The target is an OmpA family protein from Pseudoxanthomonas.

Target sequence: MSKKIAGLFLAALCGACTVARHANAQNDAPPTISGLEMAPINFKKGEPRNPESLNSSLDGDFAVAAINRDLLIVKKYRSLRFEILGFTDTEECAPSDCQKLSASRAEAVHGWLIAHGADPSSFKRVEGLGAEMPIADNSTEEGRSVNRRVEVNQVPSRSP

Starting minibinder: SDQWQAELLVRIVEKDLQMYVDQHKAEGGDDPTAARLISMLGDAKKAKANFDASTDPGEKEKYKKEFAKLYSGYLAAAAQ

All structures and binding changes here were predicted computationally, and none was confirmed by measurement.

## Design 1: Q5->L and D16->E

In the starting binder, our initial reference, Q5 hydrogen-bonded to target N42 and lay against target F62, while D16 formed a salt bridge with target R69. On a quick pass, Q5->L with D16->E seemed to hurt predicted binding. The binder shifted, with E16 keeping the bridge and L5 trading N42 for target A63 and A66. Either mutation could have been responsible.

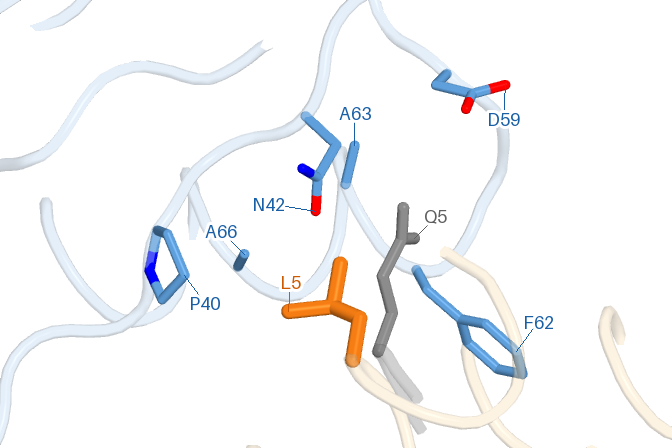
Q5->L near target N42, F62, A63 and A66, with the old side chain gray, the new one orange and target residues blue. These views use one predicted model apiece and draw its polar contacts as dashes; the text goes by what most predictions agree on, which may be fewer bonds.

## Design 2: F51->H

F51, on the binder's second helix, had no steady contact with the target. The complex bearing F51->H was predicted to be far looser than the reference, and no reliable pose emerged. A smaller, more polar ring may have weakened the packing between the binder's helices.

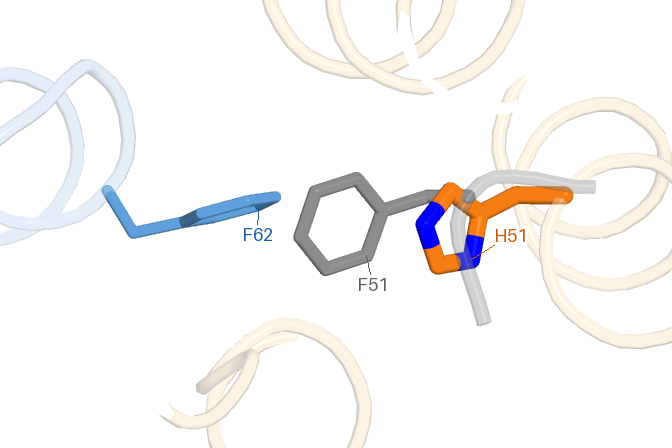
F51->H beside target F62.

## Design 3: A68->L

A68, on the binder's third helix, rested against target D61. When A68->L was introduced, the modelled complex was tighter. Leucine reached target F62 as well, probably burying more of that hydrophobic ring. The gain came despite losing the hydrogen bond from Q5 to target N42 and the salt bridge from binder K65 to D61. This became the reference.

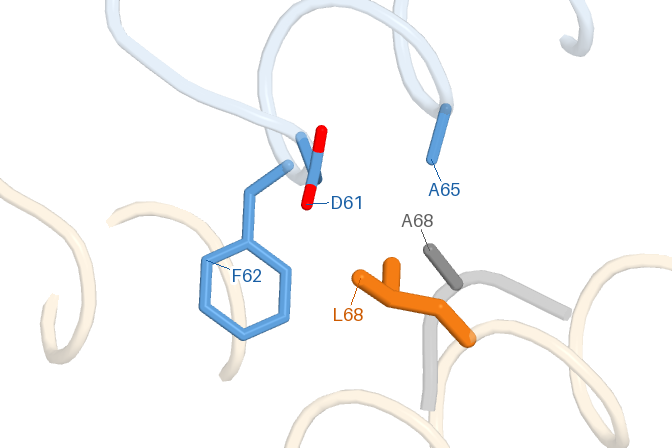
A68->L with target D61, F62 and A65.

## Design 4: A6->P

A6, in the binder's first helix, touched target F62. A look at A6->P showed severely impaired binding in the prediction, with no dependable pose. Proline cannot donate a backbone hydrogen bond, so it probably distorted this helix.

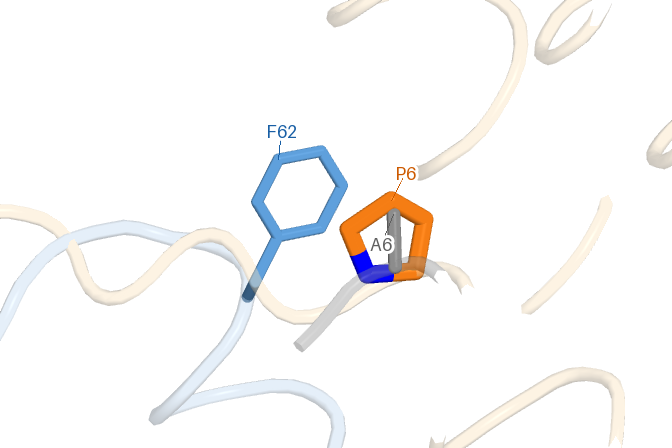
A6->P laid onto the earlier pose, next to target F62.

## Design 5: F51->M and L75->M

In the current reference, binder F51 touched target F62, and L75 lay against target R69. At first pass, F51->M with L75->M appeared to reduce predicted binding. The pose moved, and M75 contacted both R69 and target L72, but M51 made no lasting contact. As with histidine, the loss of a large, hydrophobic ring at position 51 may have mattered. The reference stayed.

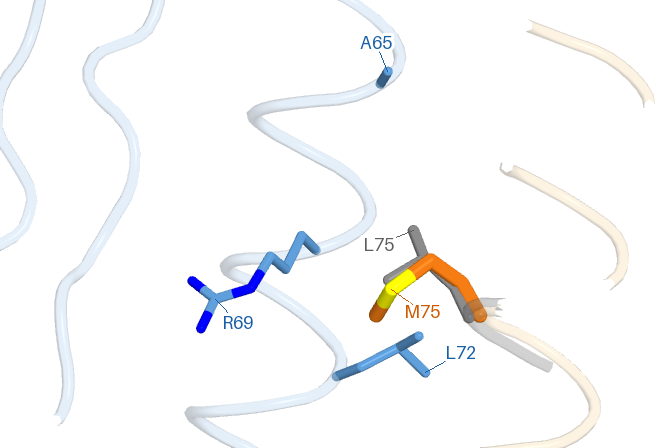
L75->M with target A65, R69 and L72.

## Design 6: I12->L and L68->F

Binder I12 sat among target E37, A39 and R69, and L68 covered target D61 and F62. The complex carrying I12->L and L68->F was predicted to be much looser. Both new residues kept those partners, and F68 added target A65, but binder R11 lost its salt bridge to E37. Altered side-chain shape may have spoiled the fit, though the contacts hardly explain so large a drop.

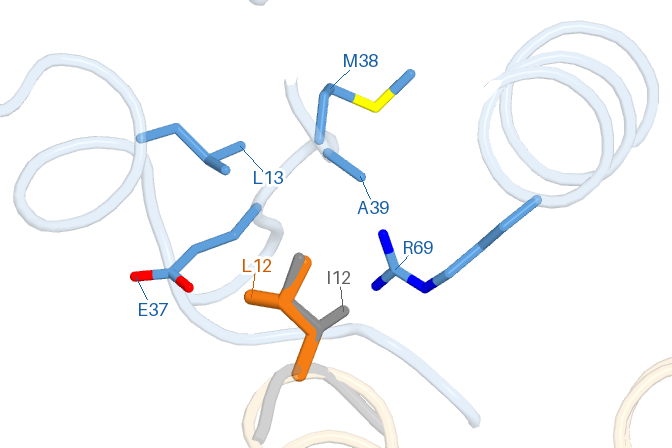
I12->L near target E37, A39 and R69, with the old binder laid onto the new pose.

## Design 7: W4->H and K45->I

Binder W4 leaned on target V146, while K45 had no regular partner on the target. With W4->H and K45->I introduced, predicted binding was about the same. H4 still touched V146 and I45 stayed out of contact, suggesting that a smaller ring could serve at position 4. Neither mutation was kept.

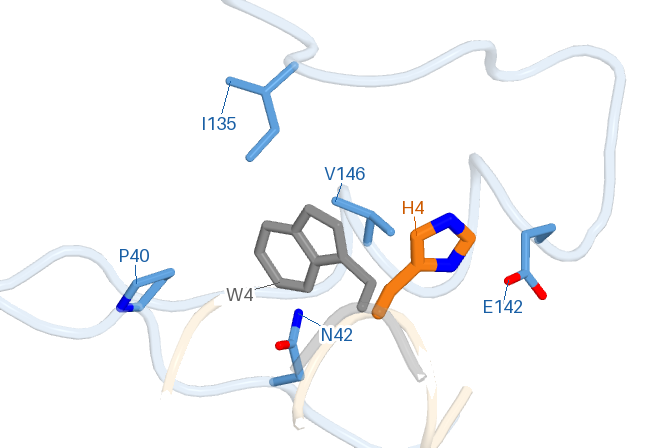
W4->H with target P40, I135 and V146.

## Design 8: L9->H and D16->N

Binder L9 nestled against target F62, A65 and A66, and D16 paired with target R69. On inspection, L9->H with D16->N greatly impaired modelled binding. In a shifted pose, H9 touched target A39 and F62, while N16 hydrogen-bonded to the backbone of target E37 and no longer bridged to R69. Putting a polar ring on a hydrophobic patch and removing a charge pair were both plausible costs.

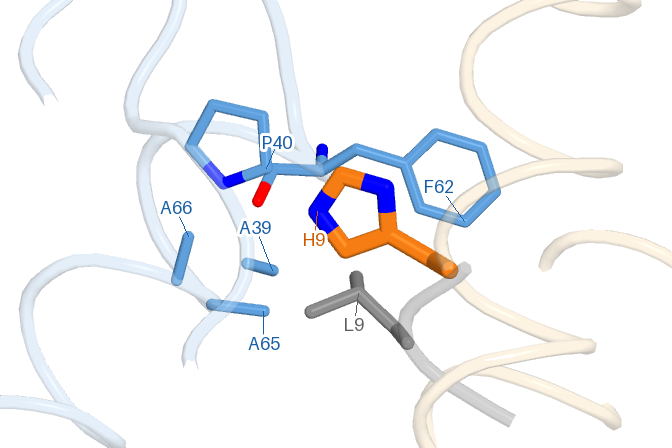
L9->H among target A39, F62, A65 and A66.

## Design 9: Q23->A and F51->Y

Binder Q23 made no consistent target contact, and F51 lay against target F62. A quick pass on Q23->A with F51->Y suggested better predicted binding. Y51 stayed on F62, A23 remained out of contact, and binder K64 gained a salt bridge to target D61. Unlike histidine and methionine, tyrosine preserves the six-membered ring, and alanine favors helices, so either mutation may have helped. Both entered the reference.

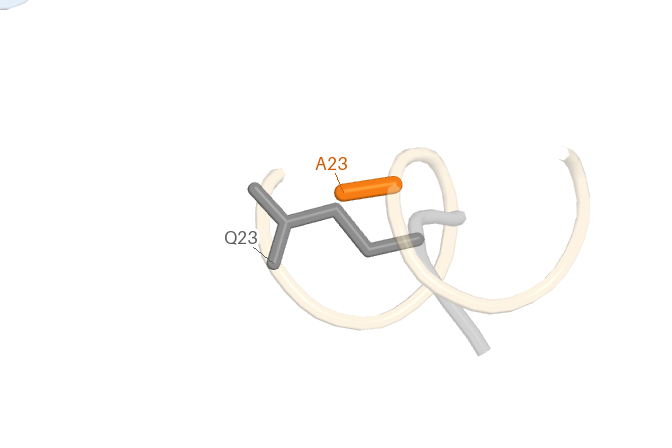
Q23->A, with no target residue close enough to draw.

## Design 10: K64->W and Y71->F

Binder K64 bridged to target D61 and lay along target F62, while Y71 touched target A65. The complex with K64->W and Y71->F was expected to be looser than the reference. The binder moved, both new rings met F62, and Y51 lost touch with it. The salt bridge vanished, and binder D2 came close to the like-charged D61. Crowding around F62 or poorer charge pairing could explain the decline.

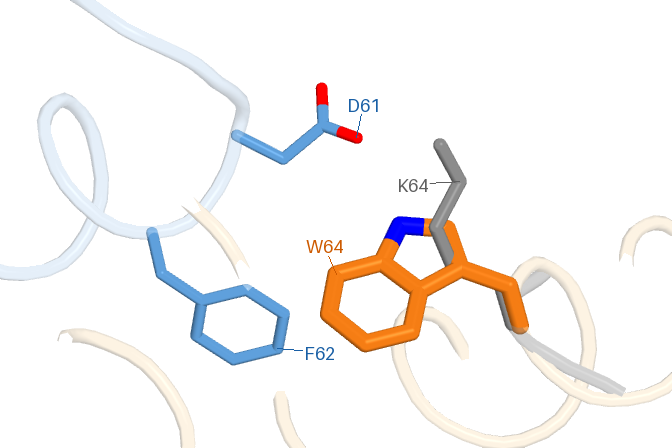
K64->W by target D61 and F62, with the old binder laid onto the new pose.

## Design 11: D16->P and M19->L

Binder D16 held its salt bridge to target R69, and M19 touched target G35. Once D16->P and M19->L were introduced, the predicted complex was far weaker and had no trustworthy pose. Proline was the likelier cause, since it removes the charge and tends to break helices, but it was not tested alone.

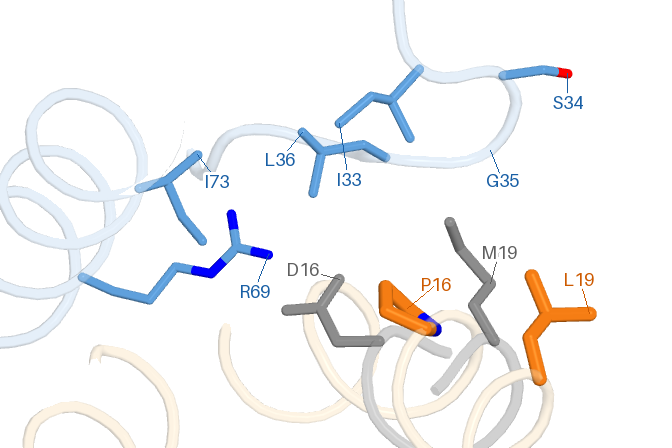
D16->P and M19->L laid onto the earlier pose, near target G35, L36 and R69.

## Design 12: I12->Y and A78->N

Binder I12 contacted target E37, A39 and R69, and A78 made a backbone hydrogen bond with target K76. A look at I12->Y with A78->N revealed a large loss of predicted binding. Y12 kept the old partners and added target M38, while N78 only grazed K76. Tyrosine may have fitted poorly despite its reach, or the lost hydrogen bond may have counted.

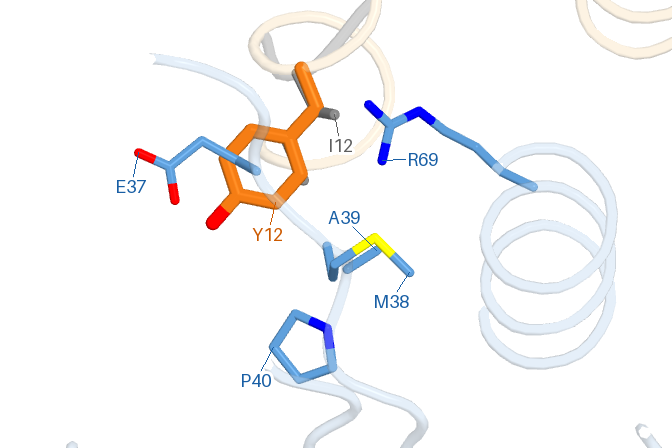
I12->Y with target E37, M38, A39 and R69.

## Design 13: I12->S and F67->L

Binder I12 spanned target E37, A39 and R69, while F67 rested on target F62. At first pass, I12->S with F67->L seemed to hurt predicted binding badly. L67 still met F62, but S12 retained only R69. Leucine, tyrosine and serine had now all accompanied steep drops, hinting that this site suited isoleucine's particular shape, although each came with a second mutation.

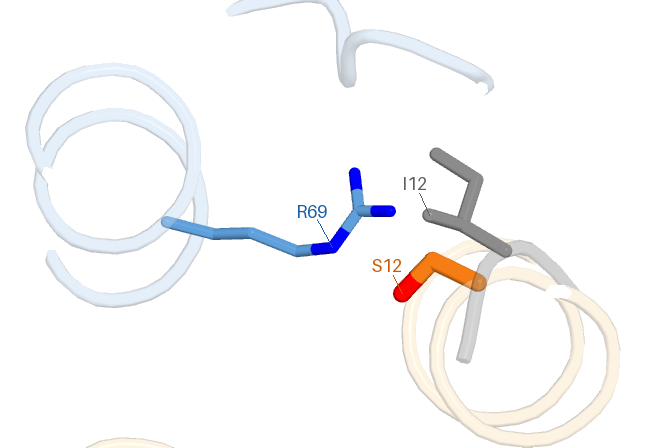
I12->S beside target R69, with the old binder laid onto the new pose.

## Design 14: L9->V and A78->L

Binder L9 touched target F62, A65 and A66, and the backbone of A78 bonded to target K76. The complex bearing L9->V and A78->L was computed to be much looser. The pose changed, V9 reached only F62, and L78 merely brushed K76. Valine is shorter and less helix-friendly than leucine, which may have unsettled the first helix.

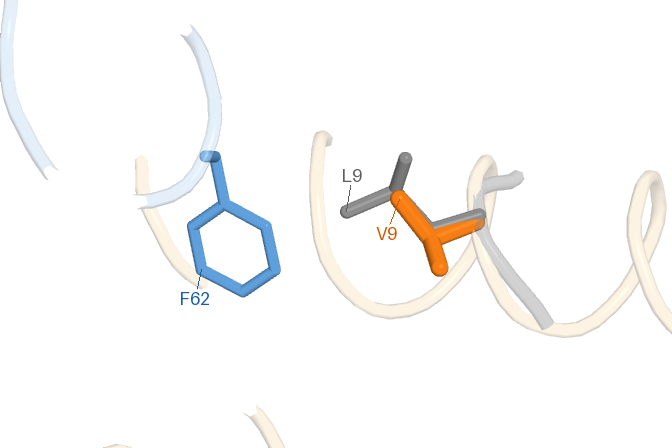
L9->V beside target F62, with the old binder laid onto the new pose.

## Design 15: A6->G and L9->P

Binder A6 and L9 both lay on target F62, with L9 extending to target A65 and A66. When A6->G and L9->P were introduced, the modelled complex was far weaker. P9 touched only F62, which G6, D2 and Q5 of the shifted binder no longer held. Glycine and proline both destabilize helices, a likely reason for the loss.

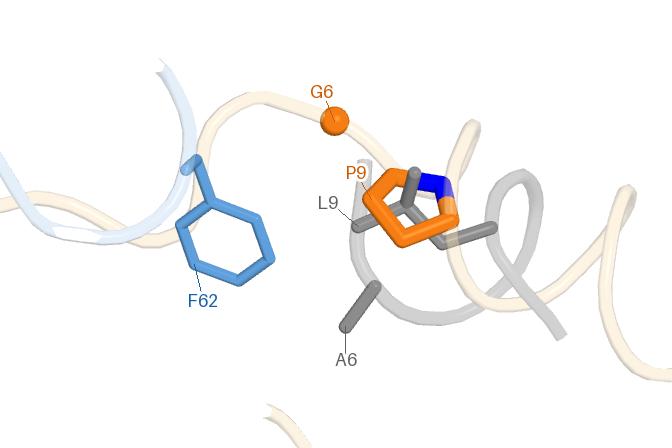
A6->G and L9->P near target F62, with the old binder laid onto the new pose.

## Design 16: L9->V and L75->I

Binder L9 covered target F62, A65 and A66, and L75 lay against target R69 and L72. On inspection, L9->V with L75->I impaired predicted binding. V9 kept only F62 and I75 only R69, and the binder shifted, pulling W4 off target P40 and I135. The drop was milder than in design 14, suggesting that A78->L had added to that earlier penalty.

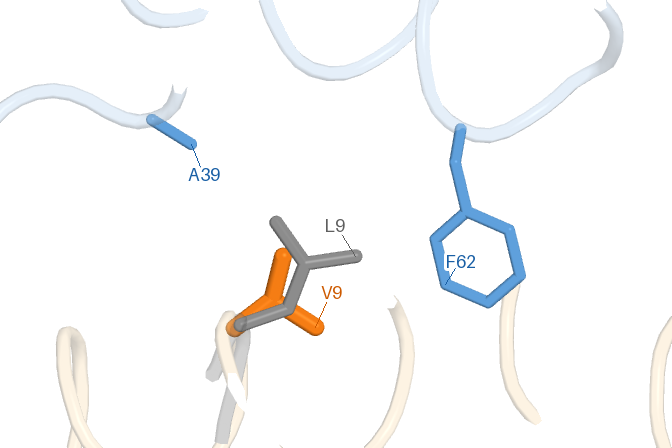
L9->V near target A39 and F62, with the old binder laid onto the new pose.

## Design 17: K15->Q and K48->L

Binder K15 rested against target G35, and K48, on the second helix, had no steady target partner. A quick pass on K15->Q with K48->L pointed to better predicted binding. In a shifted pose, Q15 hydrogen-bonded to the G35 backbone and L48 joined the residues around target F62, while L9 let go of target A65 and A66. An amide suits exposed backbone and leucine suits an aromatic ring, so either could have contributed. Both were kept.

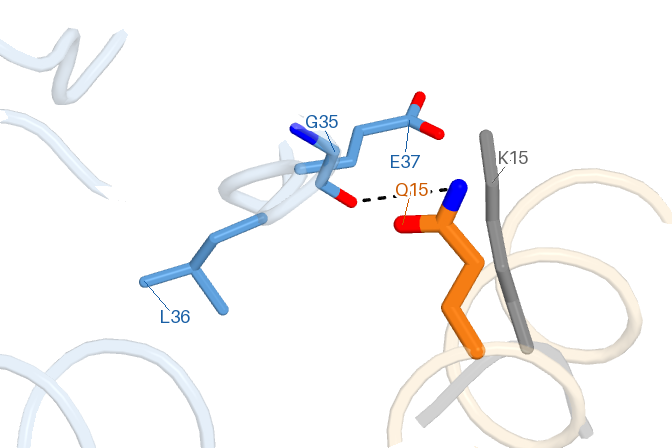
K15->Q with target G35, L36 and E37.

## What this target wants

Design 17 was the best overall, carrying K15->Q, Q23->A, K48->L, F51->Y and A68->L. It had a confidently modelled interface and far better predicted binding than the start.

Final sequence: SDQWQAELLVRIVEQDLQMYVDAHKAEGGDDPTAARLISMLGDAKKALANYDASTDPGEKEKYKKEFLKLYSGYLAAAAQ

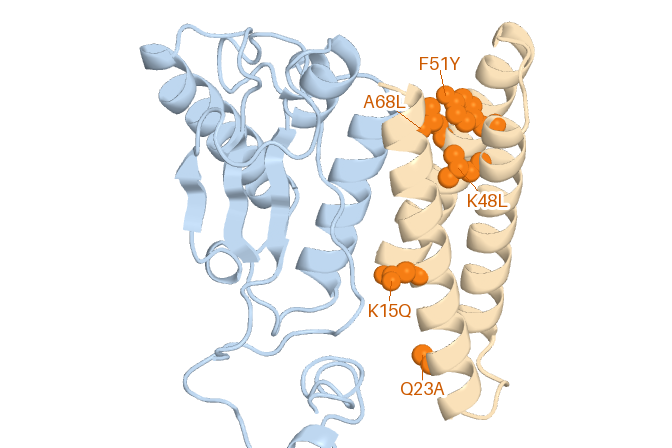
The final complex, with the target pale blue, the binder pale orange and side chains that differ from the start as orange spheres.

Above all, the predictions favored surrounding target F62 with nonpolar surface from all three helices, including binder A6, L9, L48, Y51 and F67. Position 51 did best with phenylalanine or tyrosine. Leucine beside this patch at position 68 was the only gain traced to a single mutation.

Around that center, they favored keeping isoleucine at binder position 12 against target A39 and R69, and leucine at 75 against target R69 and L72. The best design also paired binder R11 with target E37 and D16 with R69, and offered Q5 and Q15 to the target's backbone. Position 4 appeared to tolerate a smaller ring.

The predictions argued against proline in the first helix and, less directly, against replacing binder L9, I12, D16 or A78, or crowding F62 with further large rings. Most of those mutations came in pairs, so their individual costs remained uncertain.